Redesigning a nanobody against a single-stranded DNA-binding protein

The target is the single-stranded DNA-binding protein of a Saprospiraceae bacterium: MKNLVNRVQLIGHLGKDAEAIDVGNGKRLAKVTLATNNTYYGKDGNKIENTDWHNLVAWGKTAELMTSLGTKGSKMAVSGKISTRHYEDKEGVKKYITEIIVDEFMMVGEKIQKPF

The starting nanobody, numbered sequentially along its chain, is: QVQLQESGGGLVQAGGSLRLSCAASGSISPNRIMGWYRQAPGKEREFVAGITYSGLPLYADSVKGRFTISRDNAKNTVYLQMNSLKPEDTAVYYCAVTNLRVSSDDYTILPGEAYWGQGTQVTVSS

In silico complex, binder last:
Amino acid sequence: MKNLVNRVQLIGHLGKDAEAIDVGNGKRLAKVTLATNNTYYGKDGNKIENTDWHNLVAWGKTAELMTSLGTKGSKMAVSGKISTRHYEDKEGVKKYITEIIVDEFMMVGEKIQKPF
Amino acid sequence: QVQLQESGGGLVQAGGSLRLSCAASGSISPNRIMGWYRQAPGKEREFVAGITYSGLPLYADSVKGRFTISRDNAKNTVYLQMNSLKPEDTAVYYCAVTNLRVSSDDYTILPGEAYWGQGTQVTVSS
């Protein structure tokens, strides 16, 4: 039950082709953004759409397959954990980035749609 | 609708080689895996090898280093080169178009998303 400590499950569409990065020693990293859409209705019954963007990171074999299968607009289901890290920009200002470290994914459906 | 036609099976001596082919008719989504599964008598069907549309190969541990999968997207055809065959490789080999659940340790066929060929027998004698 380790997954209950830090677990994320999302279904959404890729914002770009998954980017493969070779970090040396045979290790591979993949990065991509995932859009999740939420639709709800306001007080007047108007449809309101909200899109959240998530930074996905995968390692190893998962990264290789994500890069091979994941193209812009593809629908993907992911499971993983949230990781927040910081870095300093060129002006020395601390910045935070939240990423989802992907443990498992699958492609969903047939039609590729652009997120948004 | 996809139809799959396997060829290349047969009888071979241990240590020998065979090359399987699978031609697909119909349209295959680029996010699907073409590959091979096998079933020996009295055993469950198991994954052997698969290949993505972009050409990334996947292998079961039992065949790594001995089998090579490849594909020709223009012909909608996948090939399995089987070298250093062992009697334990004896099985009916099925071509398949599947989706996969991808994780660090396993590959799972999703129910209702597989197209299967009729199978071709591979027999490896001692």

All structures and effects of substitutions described here come from computational prediction, not from measurement.

The first design combines Ser29Asn and Ile33Trp in the binder's CDR1, and predicted binding is weaker than at the start. Position 29 merely trades a faint contact with target Glu110 for one with Gln113. Ile33 grazes target Leu69, whereas tryptophan finds no stable partner, so its extra bulk apparently buys nothing. The starting sequence stays.

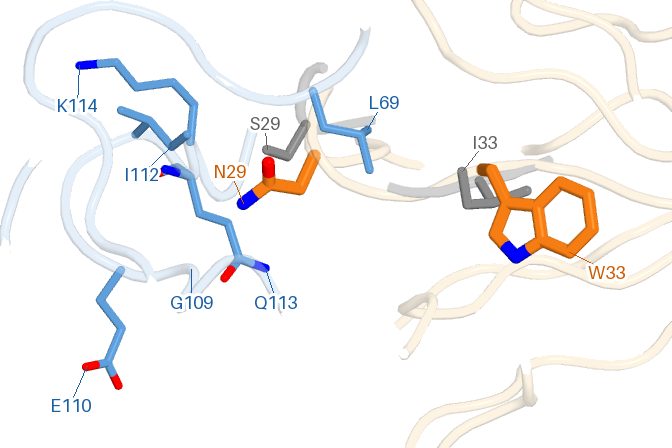
Ser29Asn and Ile33Trp near target Leu69, Glu110 and Gln113, with old side chains gray, new ones orange and target residues blue. In every panel, a dashed line is a polar contact in that particular model; the discussion ignores those that don't recur across predictions.

With Ser29Arg and Ser103Arg, predicted binding is essentially unchanged. Binder Arg29 only brushes target Glu110 and Lys111, and Arg103 in CDR3 rests against target Glu104 as serine did. Both positive charges sit near an acidic residue, yet neither forms a salt bridge. Neither is kept.

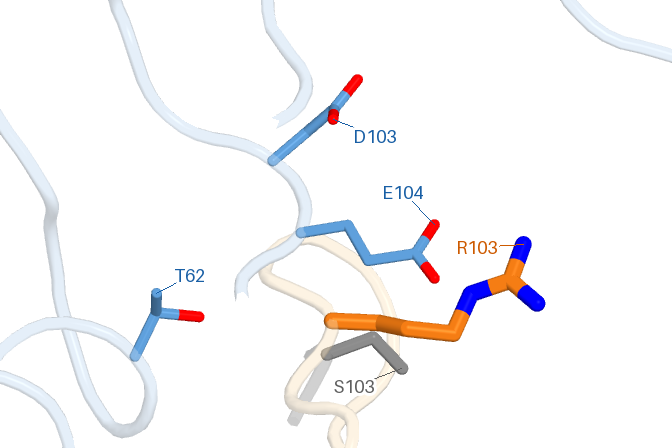
Ser103Arg beside target Thr62, Asp103 and Glu104.

Ser54Ala in CDR2 and Ser104Gly in CDR3 give a design predicted to bind more tightly. Alanine gives up a hydrogen bond to target Ser68. However, where Ser104 hardly reached target Thr62 and Asp103, the glycine backbone hydrogen-bonds to Thr62 and to the backbone of Asp103. Binder Leu100 also settles against target Leu65, and binder Arg101 against Met106. Glycine's flexibility may let the loop fit closer, though the two substitutions are not tested apart. This becomes the best design so far.

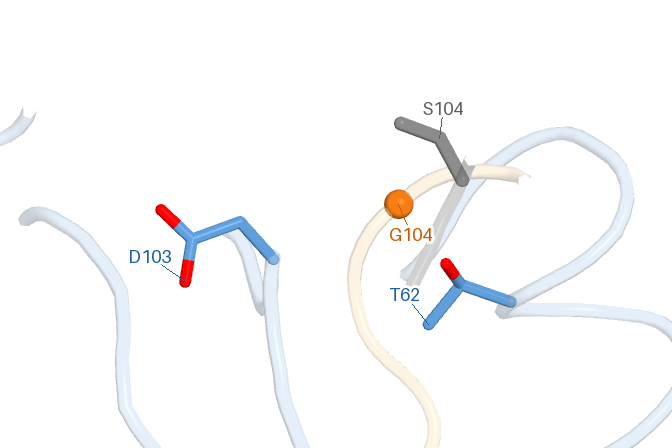
Ser104Gly beside target Thr62 and Asp103.

Adding Leu100Phe and Asp105Ser in CDR3 weakens predicted binding, and both are dropped. Leucine's packing against target Leu65 gives way to glancing contacts with Phe105 and Met106, while binder position 105 stays at the fringe of target Lys61. Nearby, binder Arg101 loses target Met106 and binder Val102 loses Thr62.

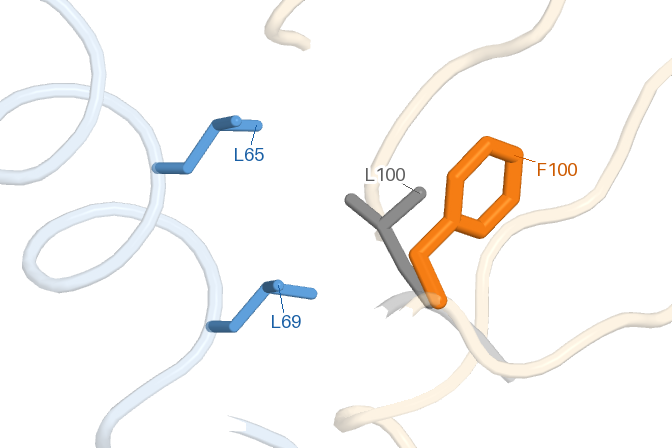
Leu100Phe near target Leu65 and Leu69.

Leu100Phe alone is also predicted to bind more weakly than the best design so far. The ring again leaves target Leu65 and only skims Phe105, Met106 and Met107. Target Glu104 gains a hydrogen bond from binder Ser103 but loses its packing with Arg101. Phenylalanine is thus enough to cause a loss, perhaps because a rigid ring fits here less well than a branched chain, and leucine stays.

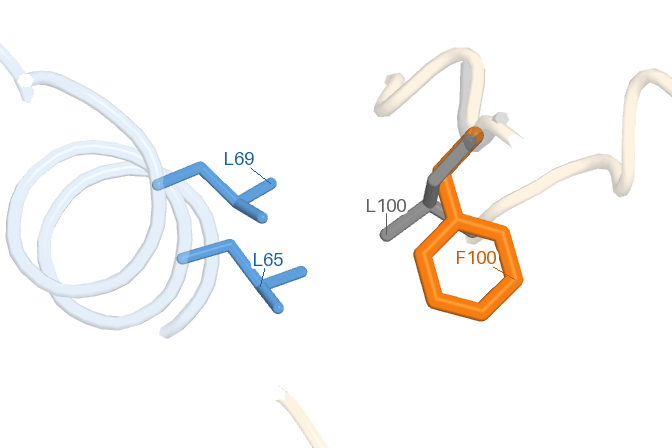
Leu100Phe with target Leu65 and Leu69.

Tyr107Phe removes a hydroxyl from CDR3, and predicted binding is stronger. Neither ring holds a lasting target contact in this comparison, and binder Arg101 loses its contact with target Met106, so the contacts do not explain the gain. The substitution is carried forward.

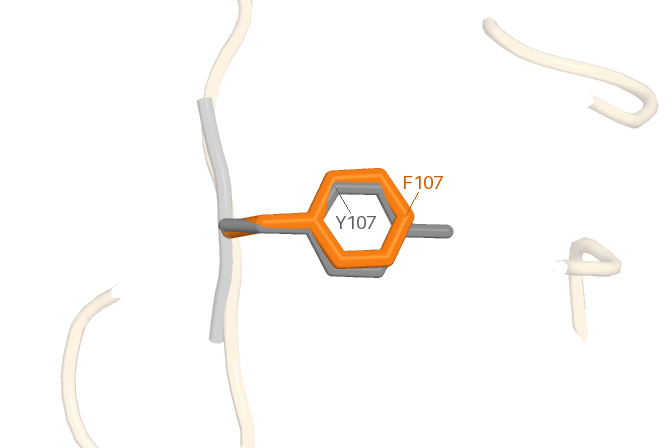
Tyr107Phe, with no target residue close enough to be drawn.

The next design pairs Gly104Ser with Leu110Phe and is predicted to bind more weakly. The restored serine keeps the backbone bond to target Asp103 but loses the one to Thr62. At binder position 110, further along CDR3, either side chain lies against target Met106. The lost bond is a plausible cause, but the larger ring could contribute too. Both are discarded.

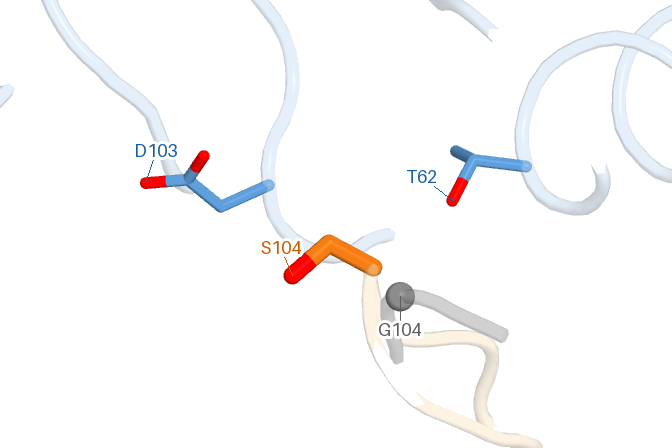
Gly104Ser beside target Thr62 and Asp103.

Arg32Asn with Ser103Pro makes predicted binding much weaker. The nanobody shifts on the target, and its position 32 moves from the edge of target Gly109 and Glu110 to that of Leu69, whose backbone gains a hydrogen bond from binder Asn31. Pro103 still meets target Glu104, but binder Gly104 loses its backbone bonds and Leu110 leaves target Met106. Proline may distort the loop, although losing the arginine could also matter. Neither is retained.

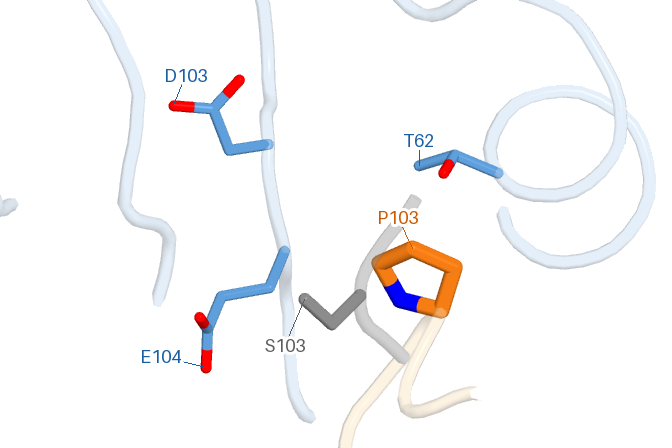
Ser103Pro near target Thr62, Asp103 and Glu104.

When Gly104Ser accompanies Asp105Ser, predicted binding is weaker, and the pair is set aside. This time Ser104 keeps its backbone bonds to target Thr62 and Asp103, and binder Ser103 adds one to Thr62. Only a faint contact between position 105 and target Lys61 disappears, so the contacts explain little. Both designs restoring Ser104 fare worse, which suggests a preference for glycine without isolating it.

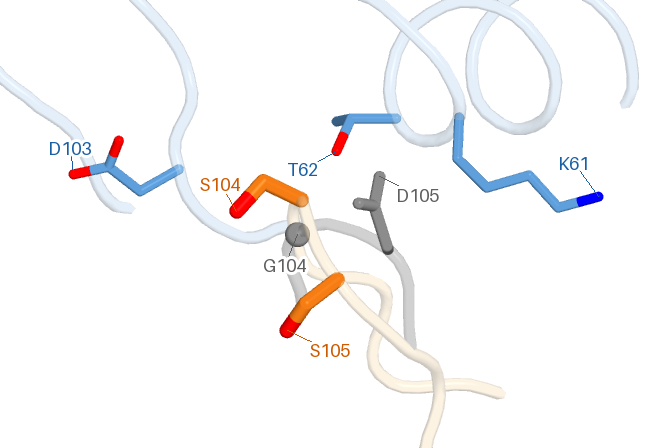
Gly104Ser and Asp105Ser near target Lys61, Thr62 and Asp103.

Asn31Tyr and Ile33Val in CDR1 strengthen predicted binding. Tyrosine keeps asparagine's contact with target Met107 and extends to Gly109, while valine grazes target Leu69 as isoleucine did. A glycine leaves its backbone exposed for a flat ring to cover, which may explain the gain, though valine's share is unknown. Both join the best design so far.

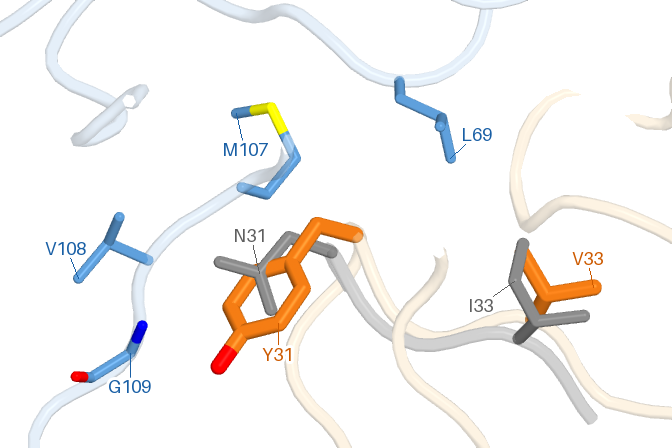
Asn31Tyr and Ile33Val near target Leu69, Met107 and Gly109.

A design with Asn99Ser and Leu110Phe is predicted to bind much more weakly and is not kept. Asn99 in CDR3 hydrogen-bonds to the backbone of target Met107, and the shorter serine loses that contact, probably for lack of reach. Phe110 maintains the packing against target Met106. The missing bond is the visible difference, but the ring may carry its own cost.

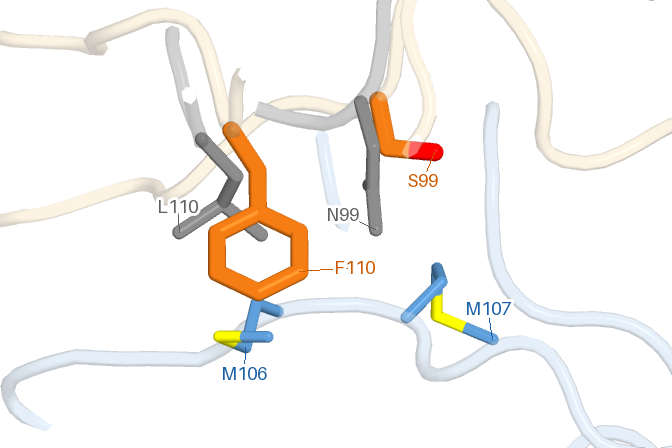
Leu110Phe and Asn99Ser beside target Met106 and Met107.

Leu56Tyr and Asp105Arg together leave predicted binding far weaker. In CDR2, tyrosine keeps leucine's contacts with target Glu64, Leu65 and Ser68, reaches Lys61 and hydrogen-bonds to Glu64, so lost contacts are not the explanation. Arg105 only brushes target Lys61, but replacing a negative charge with a positive one beside a lysine may be unfavorable. Both substitutions are dropped.

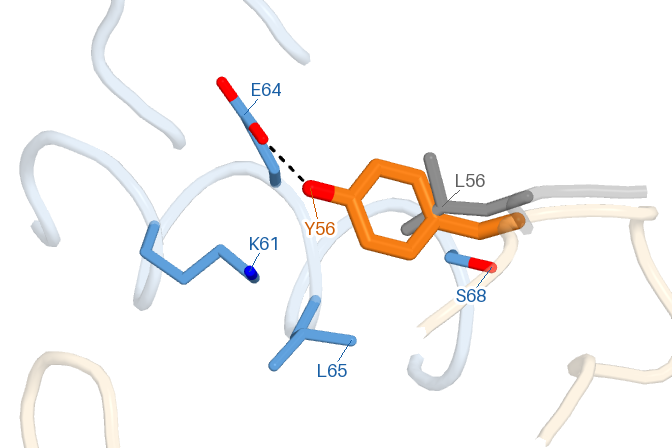
Leu56Tyr against target Lys61, Glu64, Leu65 and Ser68.

With Gly104Pro and Asp105Pro, the nanobody is predicted to bind much more weakly. Pro104 presses against target Lys61 and Thr62 but forfeits glycine's bonds to Thr62 and Asp103, and Pro105 has no stable partner. Proline lacks a backbone amide hydrogen and restricts the chain, which probably suits this hydrogen-bonding stretch poorly. The best design so far stands.

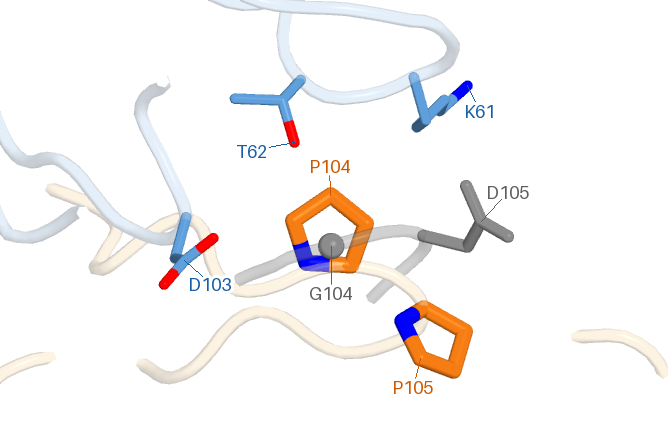
Gly104Pro and Asp105Pro near target Lys61, Thr62 and Asp103.

Phe107Ile on its own weakens predicted binding. Isoleucine sits more firmly against target Leu65 than the ring did, but binder Gly104 loses its hydrogen bond to target Thr62. A side chain branched close to the backbone may alter the loop's shape, so that a local gain costs something elsewhere. Phenylalanine stays.

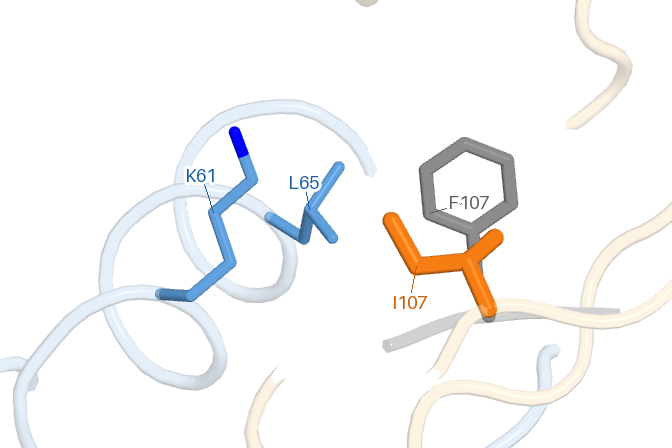
Phe107Ile near target Lys61 and Leu65.

After the single substitution Tyr31Leu, predicted binding is weaker. Leucine holds on to target Met107 but exchanges Gly109 for Glu110, and a new contact between binder Tyr115 and target Ile112 does not compensate. This supports the idea that a flat ring suits the surface around Gly109, and leucine is not adopted.

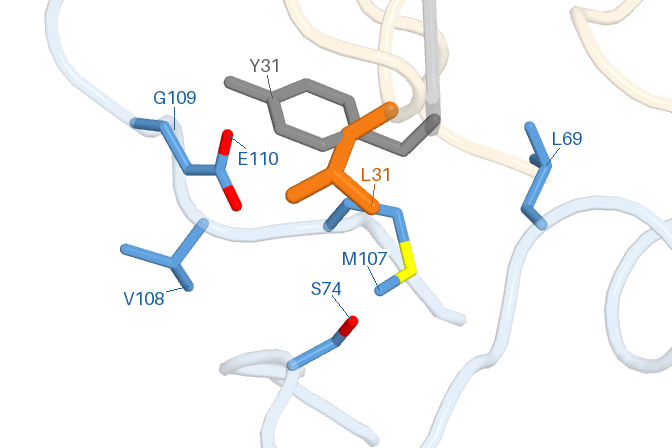
Tyr31Leu beside target Met107, Val108, Gly109 and Glu110.

Tyr31Phe and Asp105Gln produce a design predicted to bind more tightly. Phe31 covers target Val108 as well as Met107 and Gly109. Where aspartate hardly reached target Lys61, Gln105 lies against Gly60 and Lys61 and hydrogen-bonds to the backbones of Trp59, Lys61 and Thr62, and to the Thr62 side chain. Its longer, neutral side chain can both donate and accept hydrogen bonds, which likely suits the start of this target helix. Binder Gly104 loses its bond to Thr62, while binder Val102 gains contact with Thr62 and Phe107 with target Leu65. Either substitution may drive the gain, and both are carried forward.

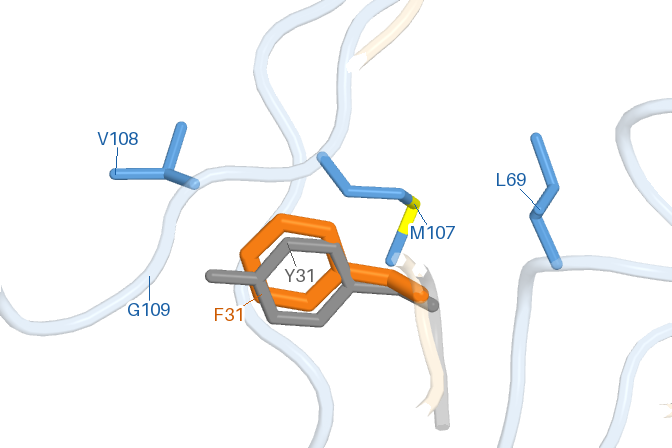
Tyr31Phe beside target Leu69, Met107, Val108 and Gly109.

Predicted binding is much weaker with Leu56Ser and Leu100Val. Serine hydrogen-bonds to target Ser68 but abandons leucine's packing across Glu64, Leu65 and Ser68, and binder Leu58 loses Leu65 too. Position 100 makes only light contacts before and after. Uncovering the nonpolar face of the target helix is the likelier cause, though it is not isolated. Neither substitution is kept.

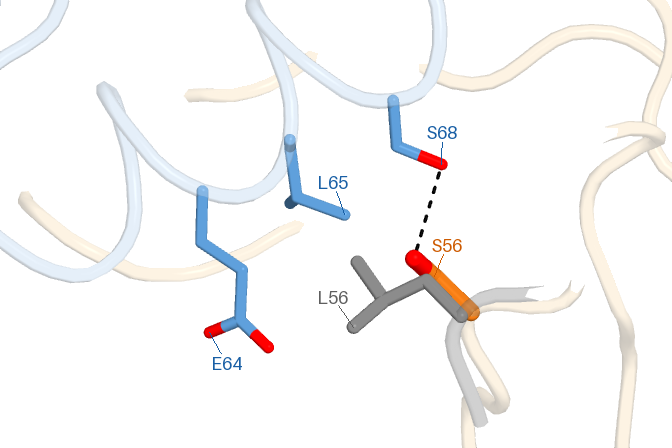
Leu56Ser against target Glu64, Leu65 and Ser68.

Phe31Leu with Leu110Phe is predicted to bind far more weakly than the best design so far, and is rejected. Leu31 retains target Met107 but loses Val108 and Gly109, echoing the earlier leucine here, and a new contact between binder Ala54 and target Ser68 does not make up for it. Phe110 still meets target Met106. Every design containing it fares worse, but always alongside another substitution.

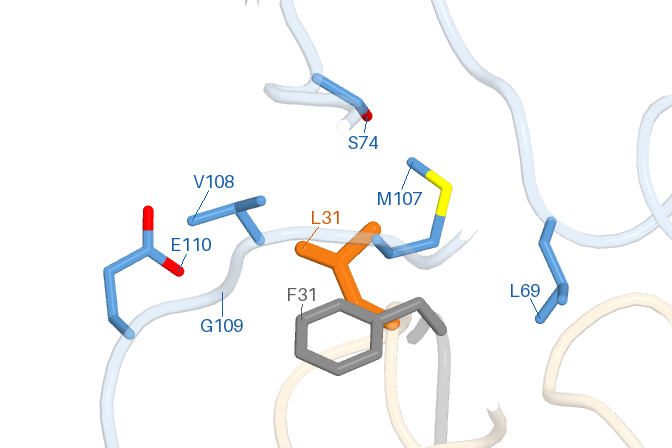
Phe31Leu near target Met107, Val108 and Gly109.

The best design overall carries Asn31Phe, Ile33Val, Ser54Ala, Ser104Gly, Asp105Gln and Tyr107Phe. It is predicted to bind much more tightly than the start, with a confidently modelled interface. Its sequence is: QVQLQESGGGLVQAGGSLRLSCAASGSISPFRVMGWYRQAPGKEREFVAGITYAGLPLYADSVKGRFTISRDNAKNTVYLQMNSLKPEDTAVYYCAVTNLRVSGQDFTILPGEAYWGQGTQVTVSS

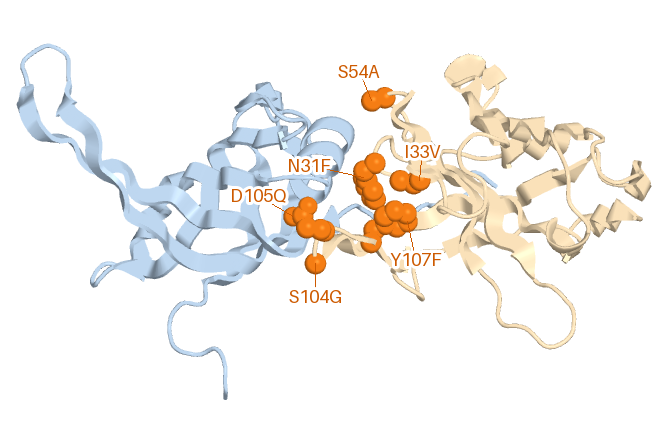
The final complex, with the target pale blue, the binder pale orange and side chains that differ from the start as orange spheres.

Against this target, the predictions favor nonpolar cover for the helix around Leu65 and the stretch from Met106 to Gly109. On the helix, binder Leu56, Leu58, Val102 and Phe107 gather around target Leu65, while binder Thr52 hydrogen-bonds to Ser68. Phenylalanine at binder position 107 does better than tyrosine or isoleucine, for reasons the contacts leave unclear. On the other stretch, the predictions favor an aromatic ring at binder position 31, with Leu110 resting on target Met106.

They also favor a CDR3 that hydrogen-bonds to the target's backbone. Binder Asn99 reaches target Met107, the backbones of binder Val102 and Gly104 pair with target Phe105 and Asp103, and binder Gln105 engages the segment from Trp59 to Thr62. That points to amide side chains at binder positions 99 and 105 and glycine at 104, with Arg101 supplying a salt bridge to target Glu104.

The clearest things to avoid in the binder, each tested alone, are phenylalanine at 100, isoleucine at 107 and leucine at 31. Paired substitutions also argue, less directly, against proline at 103 to 105, serine at 56, 99 or 104, phenylalanine at 110, and tyrosine at 56 together with arginine at 105. Extra contacts alone do not ensure stronger predicted binding, so each gain should be weighed against what the rest of the interface loses.